User: The target is a DUF4433 domain-containing protein from Cyanophyceae.

Target sequence: MDIFQEYGIEYLYHMTYINNLTSIITNGLLSHNEAYRRGLIEVDISDPDVQNRRANRTIDKIPLHEYVPLYFSPRNPMLYRRKQHQDDIVILGIEPQLLLETNVIFSDGNAAAGETRFYRGEQMLNQLPWNVIWAQYWNDFEDGKRMKCAEILVYPTVAPNRIKAVFCRSQKHSNVILAAIQRTDREHLTCAMSINAYSSQKLENLEPDHKEK

Starting minibinder: SNAAAAEKLVKKVMKMLSKLPLSEEYKEDFKRILRRQLLKATPKQRKKIMKQVKKLLDKYGKILASGEESSEEVGEDMIHELQDLSDDIVEEDN

Predicted structure:
């Protein structure tokens, strides 16, 4: 029995512009500060107000901008705040085995919120509000918006070979994604690709096991 | 009462929503979310919520009439937009 299956965890998720994809599958996911230090100039889709709040926060005595943020739910409030850019956005699926590593912290909600609690180690996964994280609507829960944004903080980077899937909303971007994968020519960086995050391809590859049971 | 005022507004919105070709599941989900939002809101906030909900229903009514998106996609998007709309109004007042 896989502990990730117990909690319904298939991937850990990261949202980015499609134009960043080649750099990410070559260099890995970098923290905000690490990307800056390397001079990797990429389009930042982050909300400036959100970035300002996160810039002054430290977690485990490390500035929050030194962590790579991932999310448990790919359908979270952060994605919907950038709805006007969704055609240019892809969602990366990262292997959940990262949760087993000592450089990884996870939270019961948005890392910038003062009431959010942080945990380390797979044994602490039972502390998370899974009923809210997997809920269809966060408004069904008091404090649901914060909890729906439960996140994983990886210090200092996510290596390229940990990225296992790329999801997009639009068929028109599938060729760009496939070209980026082919261009890097790294077998361990090749991941299961959804041509379209909401297409029949996604439904066939990611359909819940309820149908078989 | 706040409950009576909220329910009156919910009934008004559901009459408008009933005209859209959406599944009853999405209509019930929309109703549940809207009711919760209106119950938490002040009278001033309720007025703002209702104005934006009417805009939201008009927007998605046009998208549904165009046939460019499936009713499932529209229903999901519409409810997620409703959730952000109310939270933004409440945060603005704080």
């Amino acid at each position: 029995m896989d502990i990730f299956q117990e909690y319904g965890i298939e991937y850990l998720y990261h949202m980015t512009y499609i134009n960043n994809l080649t750099s990410i599958i070559t260099n890995g996911l970098l923290s905000h500060n690490e990307a800056y230090r390397r001079g990797l100039i990429e389009v930042d889709i982050s909300d400036p107000d959100v970035q300002n709040r996160r810039a002054n926060r430290t977690i485990d005595k490390i500035p929050l901008h030194e962590y790579v943020p991932l999310y448990f739910s790919p359908r979270n409030p952060m994605l919907y705040r950038r709805k006007q850019h969704q055609d240019d956005i892809v969602i990366l699926g990262i292997e959940p085995q990262l949760l087993l590593e000592t450089n990884v912290i996870f939270s019961d909600g948005n890392a910038a919120a003062g009431e959010t609690r942080f945990y380390r180690g797979e044994q602490m996964l039972n502390q998370l509000p899974w009923n809210v994280i997997w809920a269809q609507y966060w408004n069904d829960f008091e404090d649901g918006k914060r909890m729906k944004c439960a996140e994983i903080l990886v210090y200092p980077t996510v290596a390229p070979n940990r990225i296992k899937a790329v999801f997009c909303r639009s068929q028109k971007h599938s060729n760009v994604i496939l070209a980026a994968i082919q261009r890097t020519d790294r077998e361990h960086l090749t991941c299961a690709m959804s041509i379209n995050a909401y297409s029949s391809q996604k439904l066939e590859n990611l359909e819940p096991d309820h149908k078989e049971k | 009462s706040n409950a009576a005022a909220a329910e009156k507004l919910v009934k008004k919105v559901m009459k408008m929503l009933s005209k859209l070709p959406l599944s009853e599941e999405y209509k019930e989900d929309f109703k549940r979310i809207l009711r919760r939002q209106l119950l938490k809101a002040t009278p001033k906030q309720r007025k703002k919520i209702m104005k934006q909900v009417k805009k939201l229903l008009d927007k998605y009514g046009k998208i549904l009439a165009s046939g460019e998106e499936s009713s499932e996609e529209v229903g999901e998007d519409m409810i997620h937009e409703l959730q952000d709309l109310s939270d933004d109004i409440v945060e603005e007042d704080n």

Expert: All structures and effects on binding here are computational predictions, not measurements.

User: What does glutamate in place of the binder's Ile79 do?

Expert: It is predicted to weaken binding greatly. Ile79, on helix 4, rests against the target's Tyr137, and with glutamate there the binder has no reliable placement. A charged group is probably a poor substitute for a hydrophobic side chain beside that ring. The starting design remains the current lead.

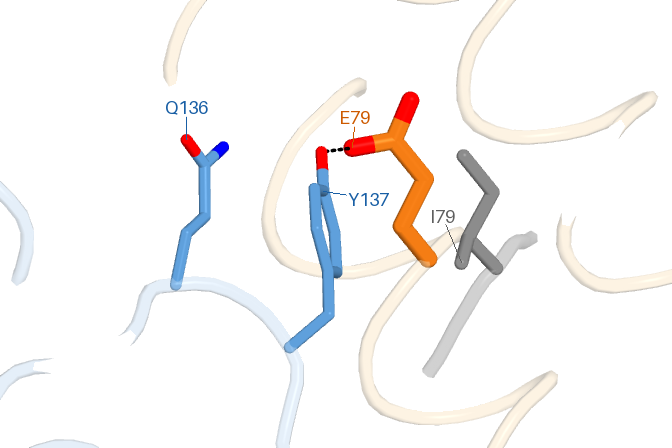
Glutamate in place of Ile79, with the old side chain gray, the new one orange, and target Gln136 and Tyr137 blue. Throughout, dashed lines are the polar contacts of just the one model drawn; some don't hold up in repeat predictions, and the text doesn't count them.

User: How about tyrosine in place of Ile33, with leucine in place of His80?

Expert: This variant is expected to be a much weaker binder. In the current lead, Ile33 on helix 2 touches target Tyr137 and Asn139, while His80 on helix 4 lies against target Tyr80 and Trp138. No dependable complex emerges after the swaps, and this trial cannot divide the blame.

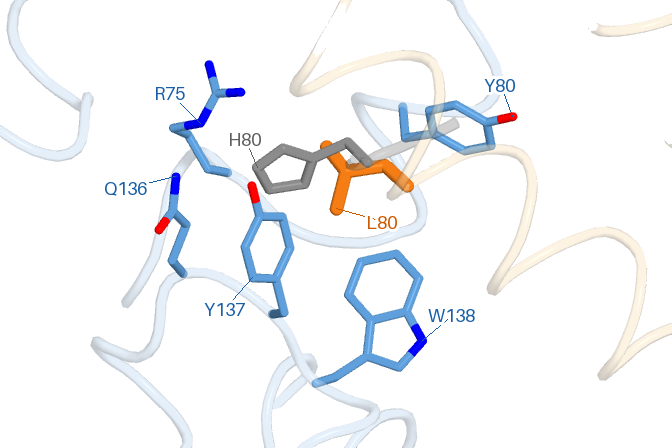
Leucine in place of His80, with target Arg75, Tyr80, Gln136, Tyr137 and Trp138.

User: And threonine in place of Arg36, plus tyrosine in place of Gln83?

Expert: The pair is computed to be highly unfavorable. The binder's Arg36 touches target Asn139 and Asp140 and hydrogen-bonds to the Asn139 backbone. Its Gln83 nestles against target residues 137 to 139, bonding to the backbone of Trp138 and Asn139. The variant's position is uncertain, perhaps because neither short threonine nor bulky tyrosine can reproduce those bonds.

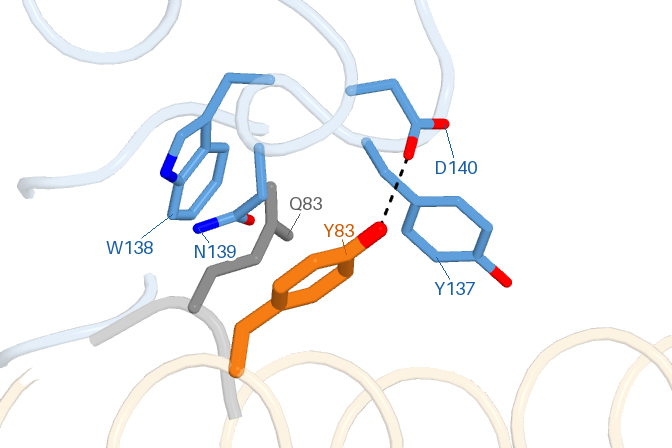
Tyrosine in place of Gln83, with target Tyr137, Trp138, Asn139 and Asp140.

User: What about alanine in place of Arg36?

Expert: Predicted binding is about the same, and the swap is not kept. Alanine gives up this helix 2 position's contacts with target Asn139 and Asp140, so the arginine appears dispensable. That casts suspicion on the binder's Tyr83 in the previous trial, although threonine need not behave like alanine.

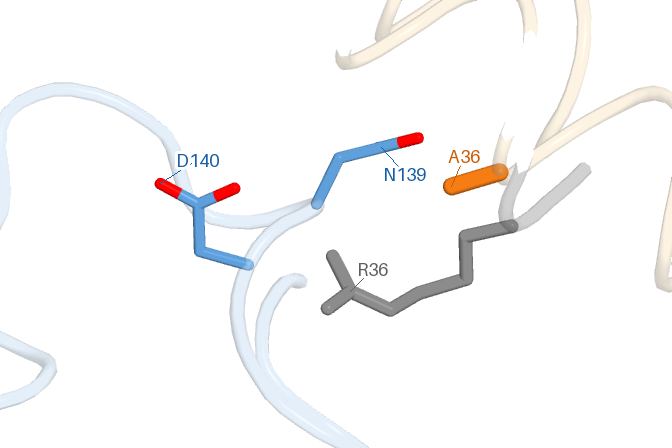
Alanine in place of Arg36, with target Asn139 and Asp140.

User: What happens with tryptophan in place of Ile79?

Expert: A far weaker binder is expected. Isoleucine's fit against target Tyr137 gives way to a complex too uncertain to interpret. Since glutamate also fares badly, the position seems to need a particular size and shape as well as hydrophobicity.

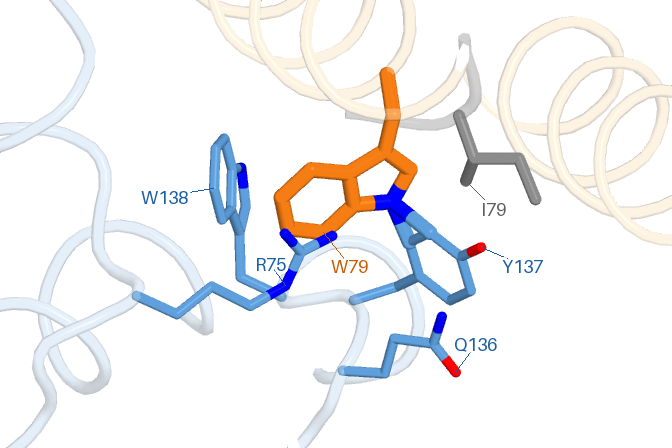
Tryptophan in place of Ile79, with target Arg75, Gln136, Tyr137 and Trp138.

User: And tyrosine in place of Ile33 by itself?

Expert: That alone is predicted to weaken binding sharply, leaving no credible docked arrangement. The space isoleucine occupies beside target Tyr137 and Asn139 may not suit a large ring. This swap could account for the earlier paired result, so leucine at binder position 80 remains an open question.

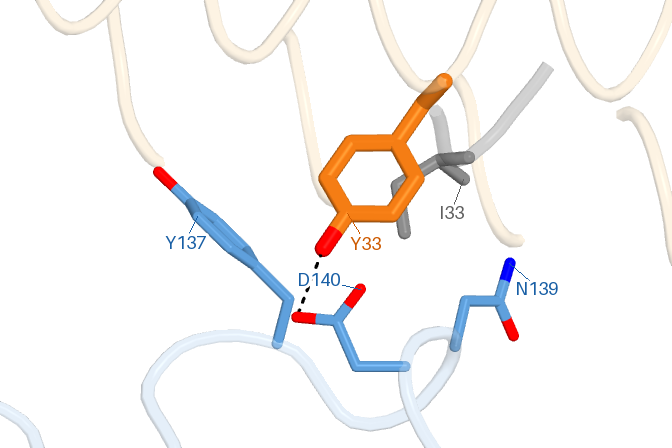
Tyrosine in place of Ile33, with target Tyr137, Asn139 and Asp140.

User: How does threonine in place of Ile79 fare alongside asparagine in place of Gln83?

Expert: Together they are computed to be very unfavorable, and the binder cannot be placed with confidence. Both original residues touch target Tyr137. Threonine offers less hydrophobic surface, and asparagine may be too short for glutamine's bonds to the target backbone, but either could be responsible.

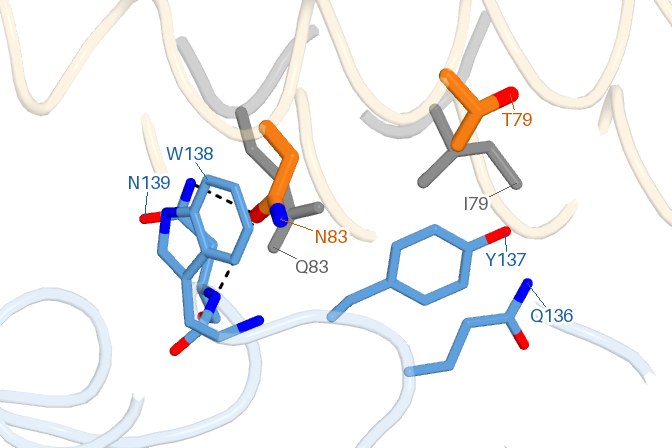
Threonine in place of Ile79 and asparagine in place of Gln83, with target Gln136, Tyr137, Trp138 and Asn139.

User: What of glutamate in place of Asp29, with leucine in place of Asp87?

Expert: These swaps are predicted to weaken binding severely. Asp29 on helix 2 hydrogen-bonds to target Tyr137, while Asp87 on helix 4 bonds to target Trp138 and forms a salt bridge with Lys145. The variant yields no trustworthy contacts. Leucine cannot make such polar links and glutamate may overreach, though neither effect is isolated.

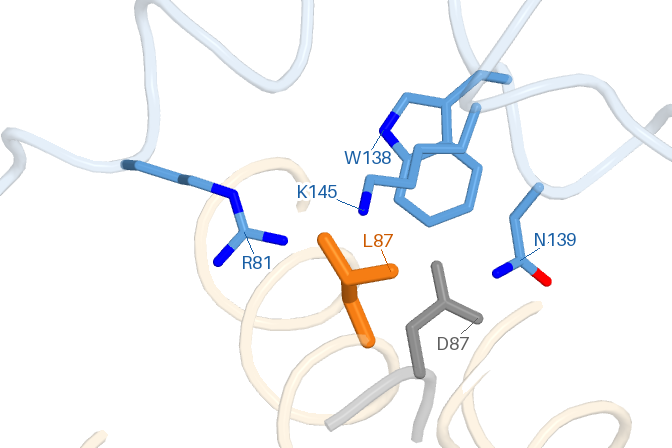
Leucine in place of Asp87, with target Arg81, Trp138, Asn139 and Lys145.

User: What does glutamine in place of His80 do?

Expert: It is computed to be roughly neutral. Glutamine still touches target Tyr80 but trades contact with Trp138 for a hydrogen bond to the target's Gln136 backbone, plausibly an even exchange. The starting design is still the current lead.

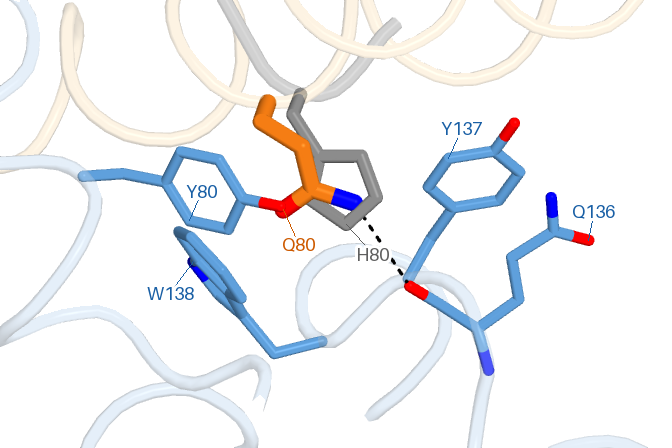
Glutamine in place of His80, with target Tyr80, Gln136, Tyr137 and Trp138.

User: And glutamine in place of Glu81?

Expert: This swap is predicted to strengthen binding, and the variant becomes the current lead. Glu81 on helix 4 has no lasting target contact, whereas glutamine hydrogen-bonds to the backbone of target Tyr80 and leans on Lys83. Its amide can donate a hydrogen bond, unlike a carboxylate, which may explain the gain. Among other shifts, binder His80 gains a bond to the target's Gln136 backbone, and binder Asp87 loses its salt bridge.

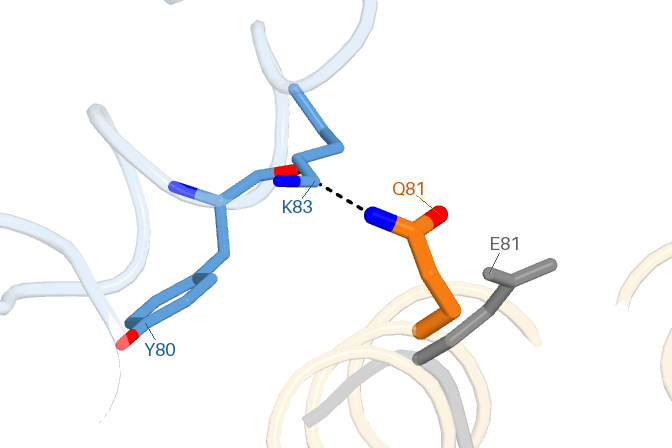
Glutamine in place of Glu81, with target Tyr80 and Lys83.

User: What about glutamate in place of Met16?

Expert: The result is expected to be a weaker binder than the current lead, so methionine stays. Neither residue at this helix 1 position steadily touches the target, yet binder Asp77 loses its salt bridge to target Lys83, and binder Asp84 its packing against target Arg81. The charge may disturb the binder's own fold, but direct contacts don't explain the result.

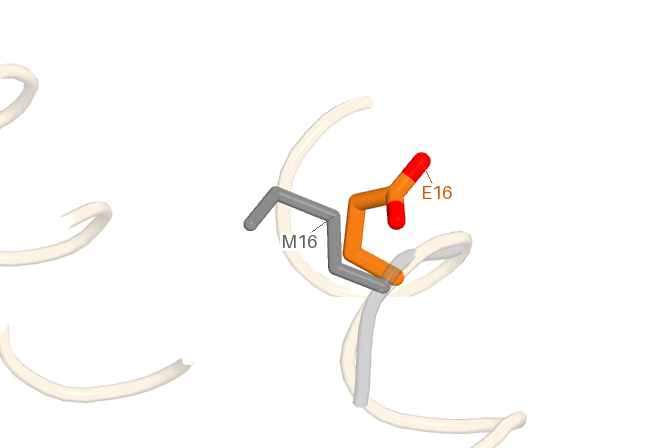
Glutamate in place of Met16, with no target residue near enough to draw.

User: How about glutamine in place of His80 together with leucine in place of Asp84?

Expert: The combination is predicted to strengthen binding greatly, and both swaps join the current lead. Asp84 on helix 4 forms a salt bridge with target Arg81, whereas leucine settles among target Pro77, Tyr80, Arg81 and Trp138. Binder Gln80 keeps the backbone bond to target Gln136 but leaves Trp138. Covering that largely hydrophobic patch with leucine probably helps, since glutamine alone is neutral in the starting design, but leucine is never tested separately.

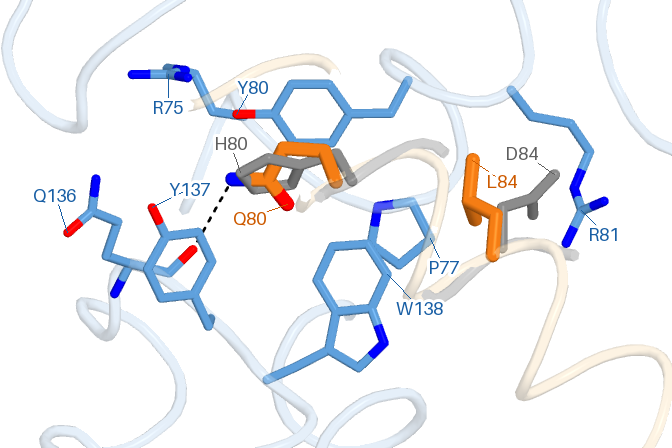
Glutamine in place of His80 and leucine in place of Asp84, with target Arg75, Pro77, Tyr80, Arg81, Gln136, Tyr137 and Trp138.

User: And tryptophan in place of Ile33, with lysine in place of Gln37?

Expert: That pair is computed to be strongly unfavorable and is dropped. Both original helix 2 residues rest on target Asn139. Tryptophan spreads onto target Tyr137 and Asp140 too, lysine only grazes Asn139, and binder Gln80 loses touch with target Tyr137. A bulky ring may distort the fit, as suspected for tyrosine here, though lysine could share the blame.

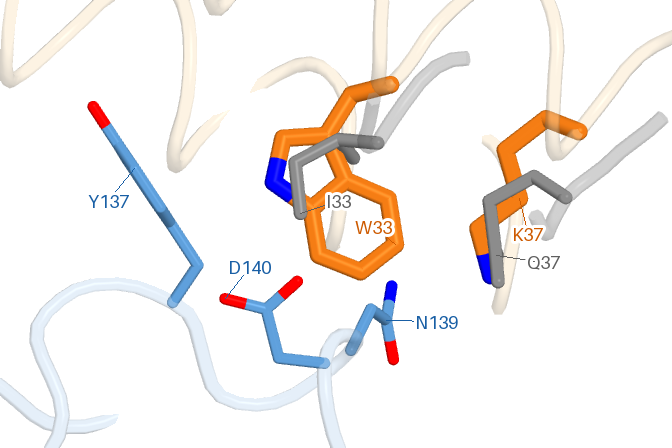
Tryptophan in place of Ile33 and lysine in place of Gln37, with target Tyr137, Asn139 and Asp140.

User: What does lysine in place of Glu91 do?

Expert: Binding is expected to stay much the same, so the current lead stands. This helix 4 position loses its salt bridge to target Lys145, and binder Glu76 shifts from target Arg75 to Ser199 and Ser200. The Lys145 bridge may be expendable because binder Asp88 also pairs with that lysine.

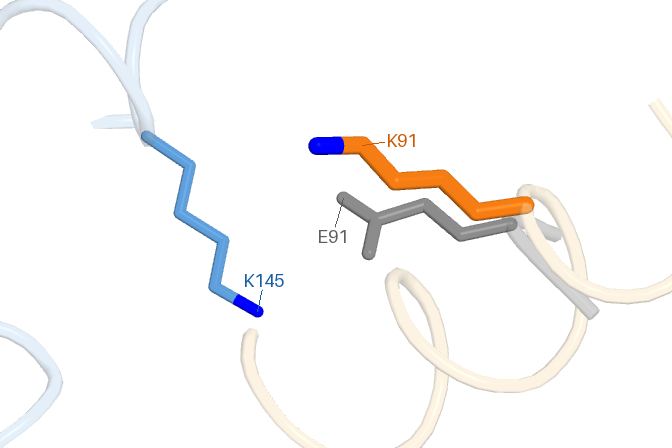
Lysine in place of Glu91, with target Lys145.

User: What about asparagine in place of both Ile33 and Arg36?

Expert: Little change in binding is predicted, and neither swap is kept. Binder Asn33 only brushes target Tyr137 and Asn139. Binder Asn36 preserves the backbone bond to Asn139, while its neighbour Arg32 takes over packing against target Asp140. Position 33 thus seems more sensitive to bulk than to polarity.

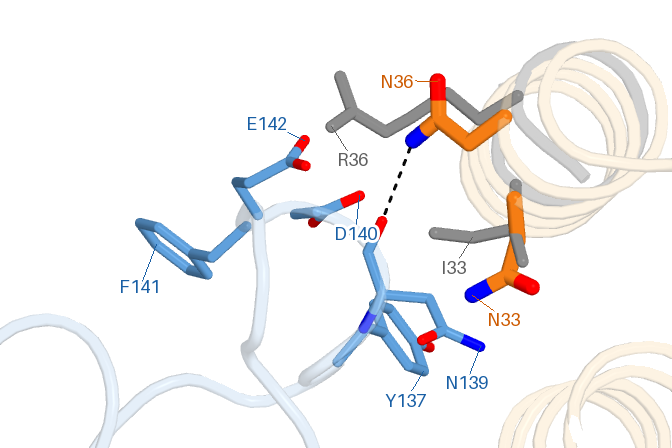
Asparagine in place of Ile33 and Arg36, with target Tyr137, Asn139, Asp140, Phe141 and Glu142.

User: And histidine in place of Gln83?

Expert: It is expected to make a much weaker binder and is set aside. Histidine still touches and hydrogen-bonds to target Trp138 and Asn139, but glutamine's bonds to their backbone disappear, along with its contact with Tyr137. A rigid ring probably cannot match the reach and geometry of the amide.

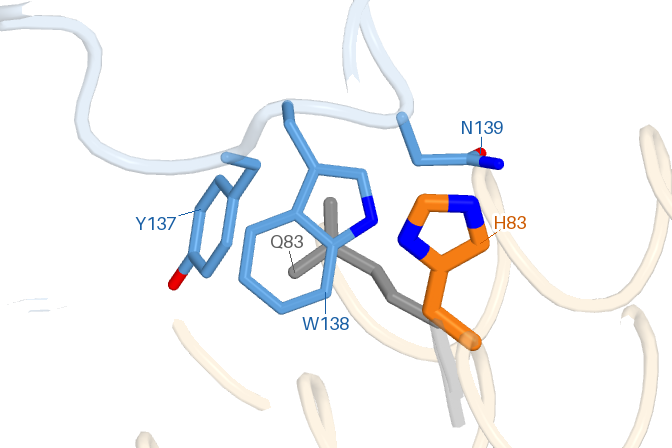
Histidine in place of Gln83, with target Tyr137, Trp138 and Asn139.

User: Which design comes out best overall?

Expert: The current lead, with glutamine in place of both His80 and Glu81 and leucine in place of Asp84. It is expected to be a far stronger binder than the start, and its interface is modelled with confidence.

Final sequence: SNAAAAEKLVKKVMKMLSKLPLSEEYKEDFKRILRRQLLKATPKQRKKIMKQVKKLLDKYGKILASGEESSEEVGEDMIQQLQLLSDDIVEEDN

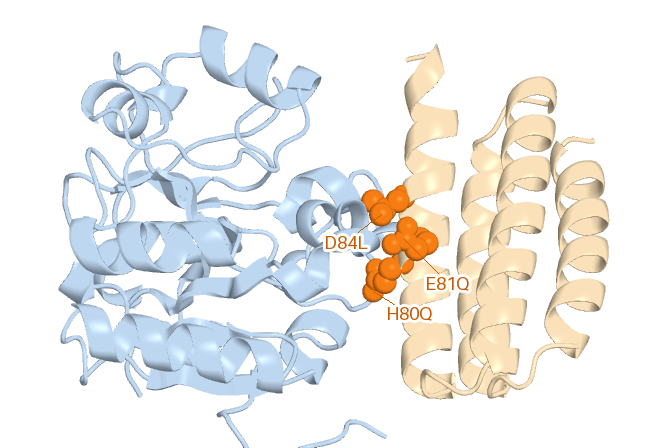
The whole final complex, with the target pale blue, the binder pale orange and the changed side chains as orange spheres.

User: What does this target want from a binder?

Expert: The predictions favor an interface carried mainly by the binder's helix 4. Ile79 supplies a compact hydrophobic side chain against target Tyr137, and Leu84 covers the target patch of Pro77, Tyr80, Arg81 and Trp138. Glutamines bond to the target backbone: Gln83 to Trp138 and Asn139, Gln81 to Tyr80, and Gln80 to Gln136. Acidic binder residues at 76, 77, 87 and 88 meet the target's surrounding arginines and lysines, though their individual worth is untested.

The predictions tolerate replacing the binder's Arg36 or Glu91, and accept modestly sized side chains at position 33. They disfavor large rings at 33, glutamate or tryptophan at 79, every tested replacement of Gln83, and glutamate at 16, even though that position lies away from the target.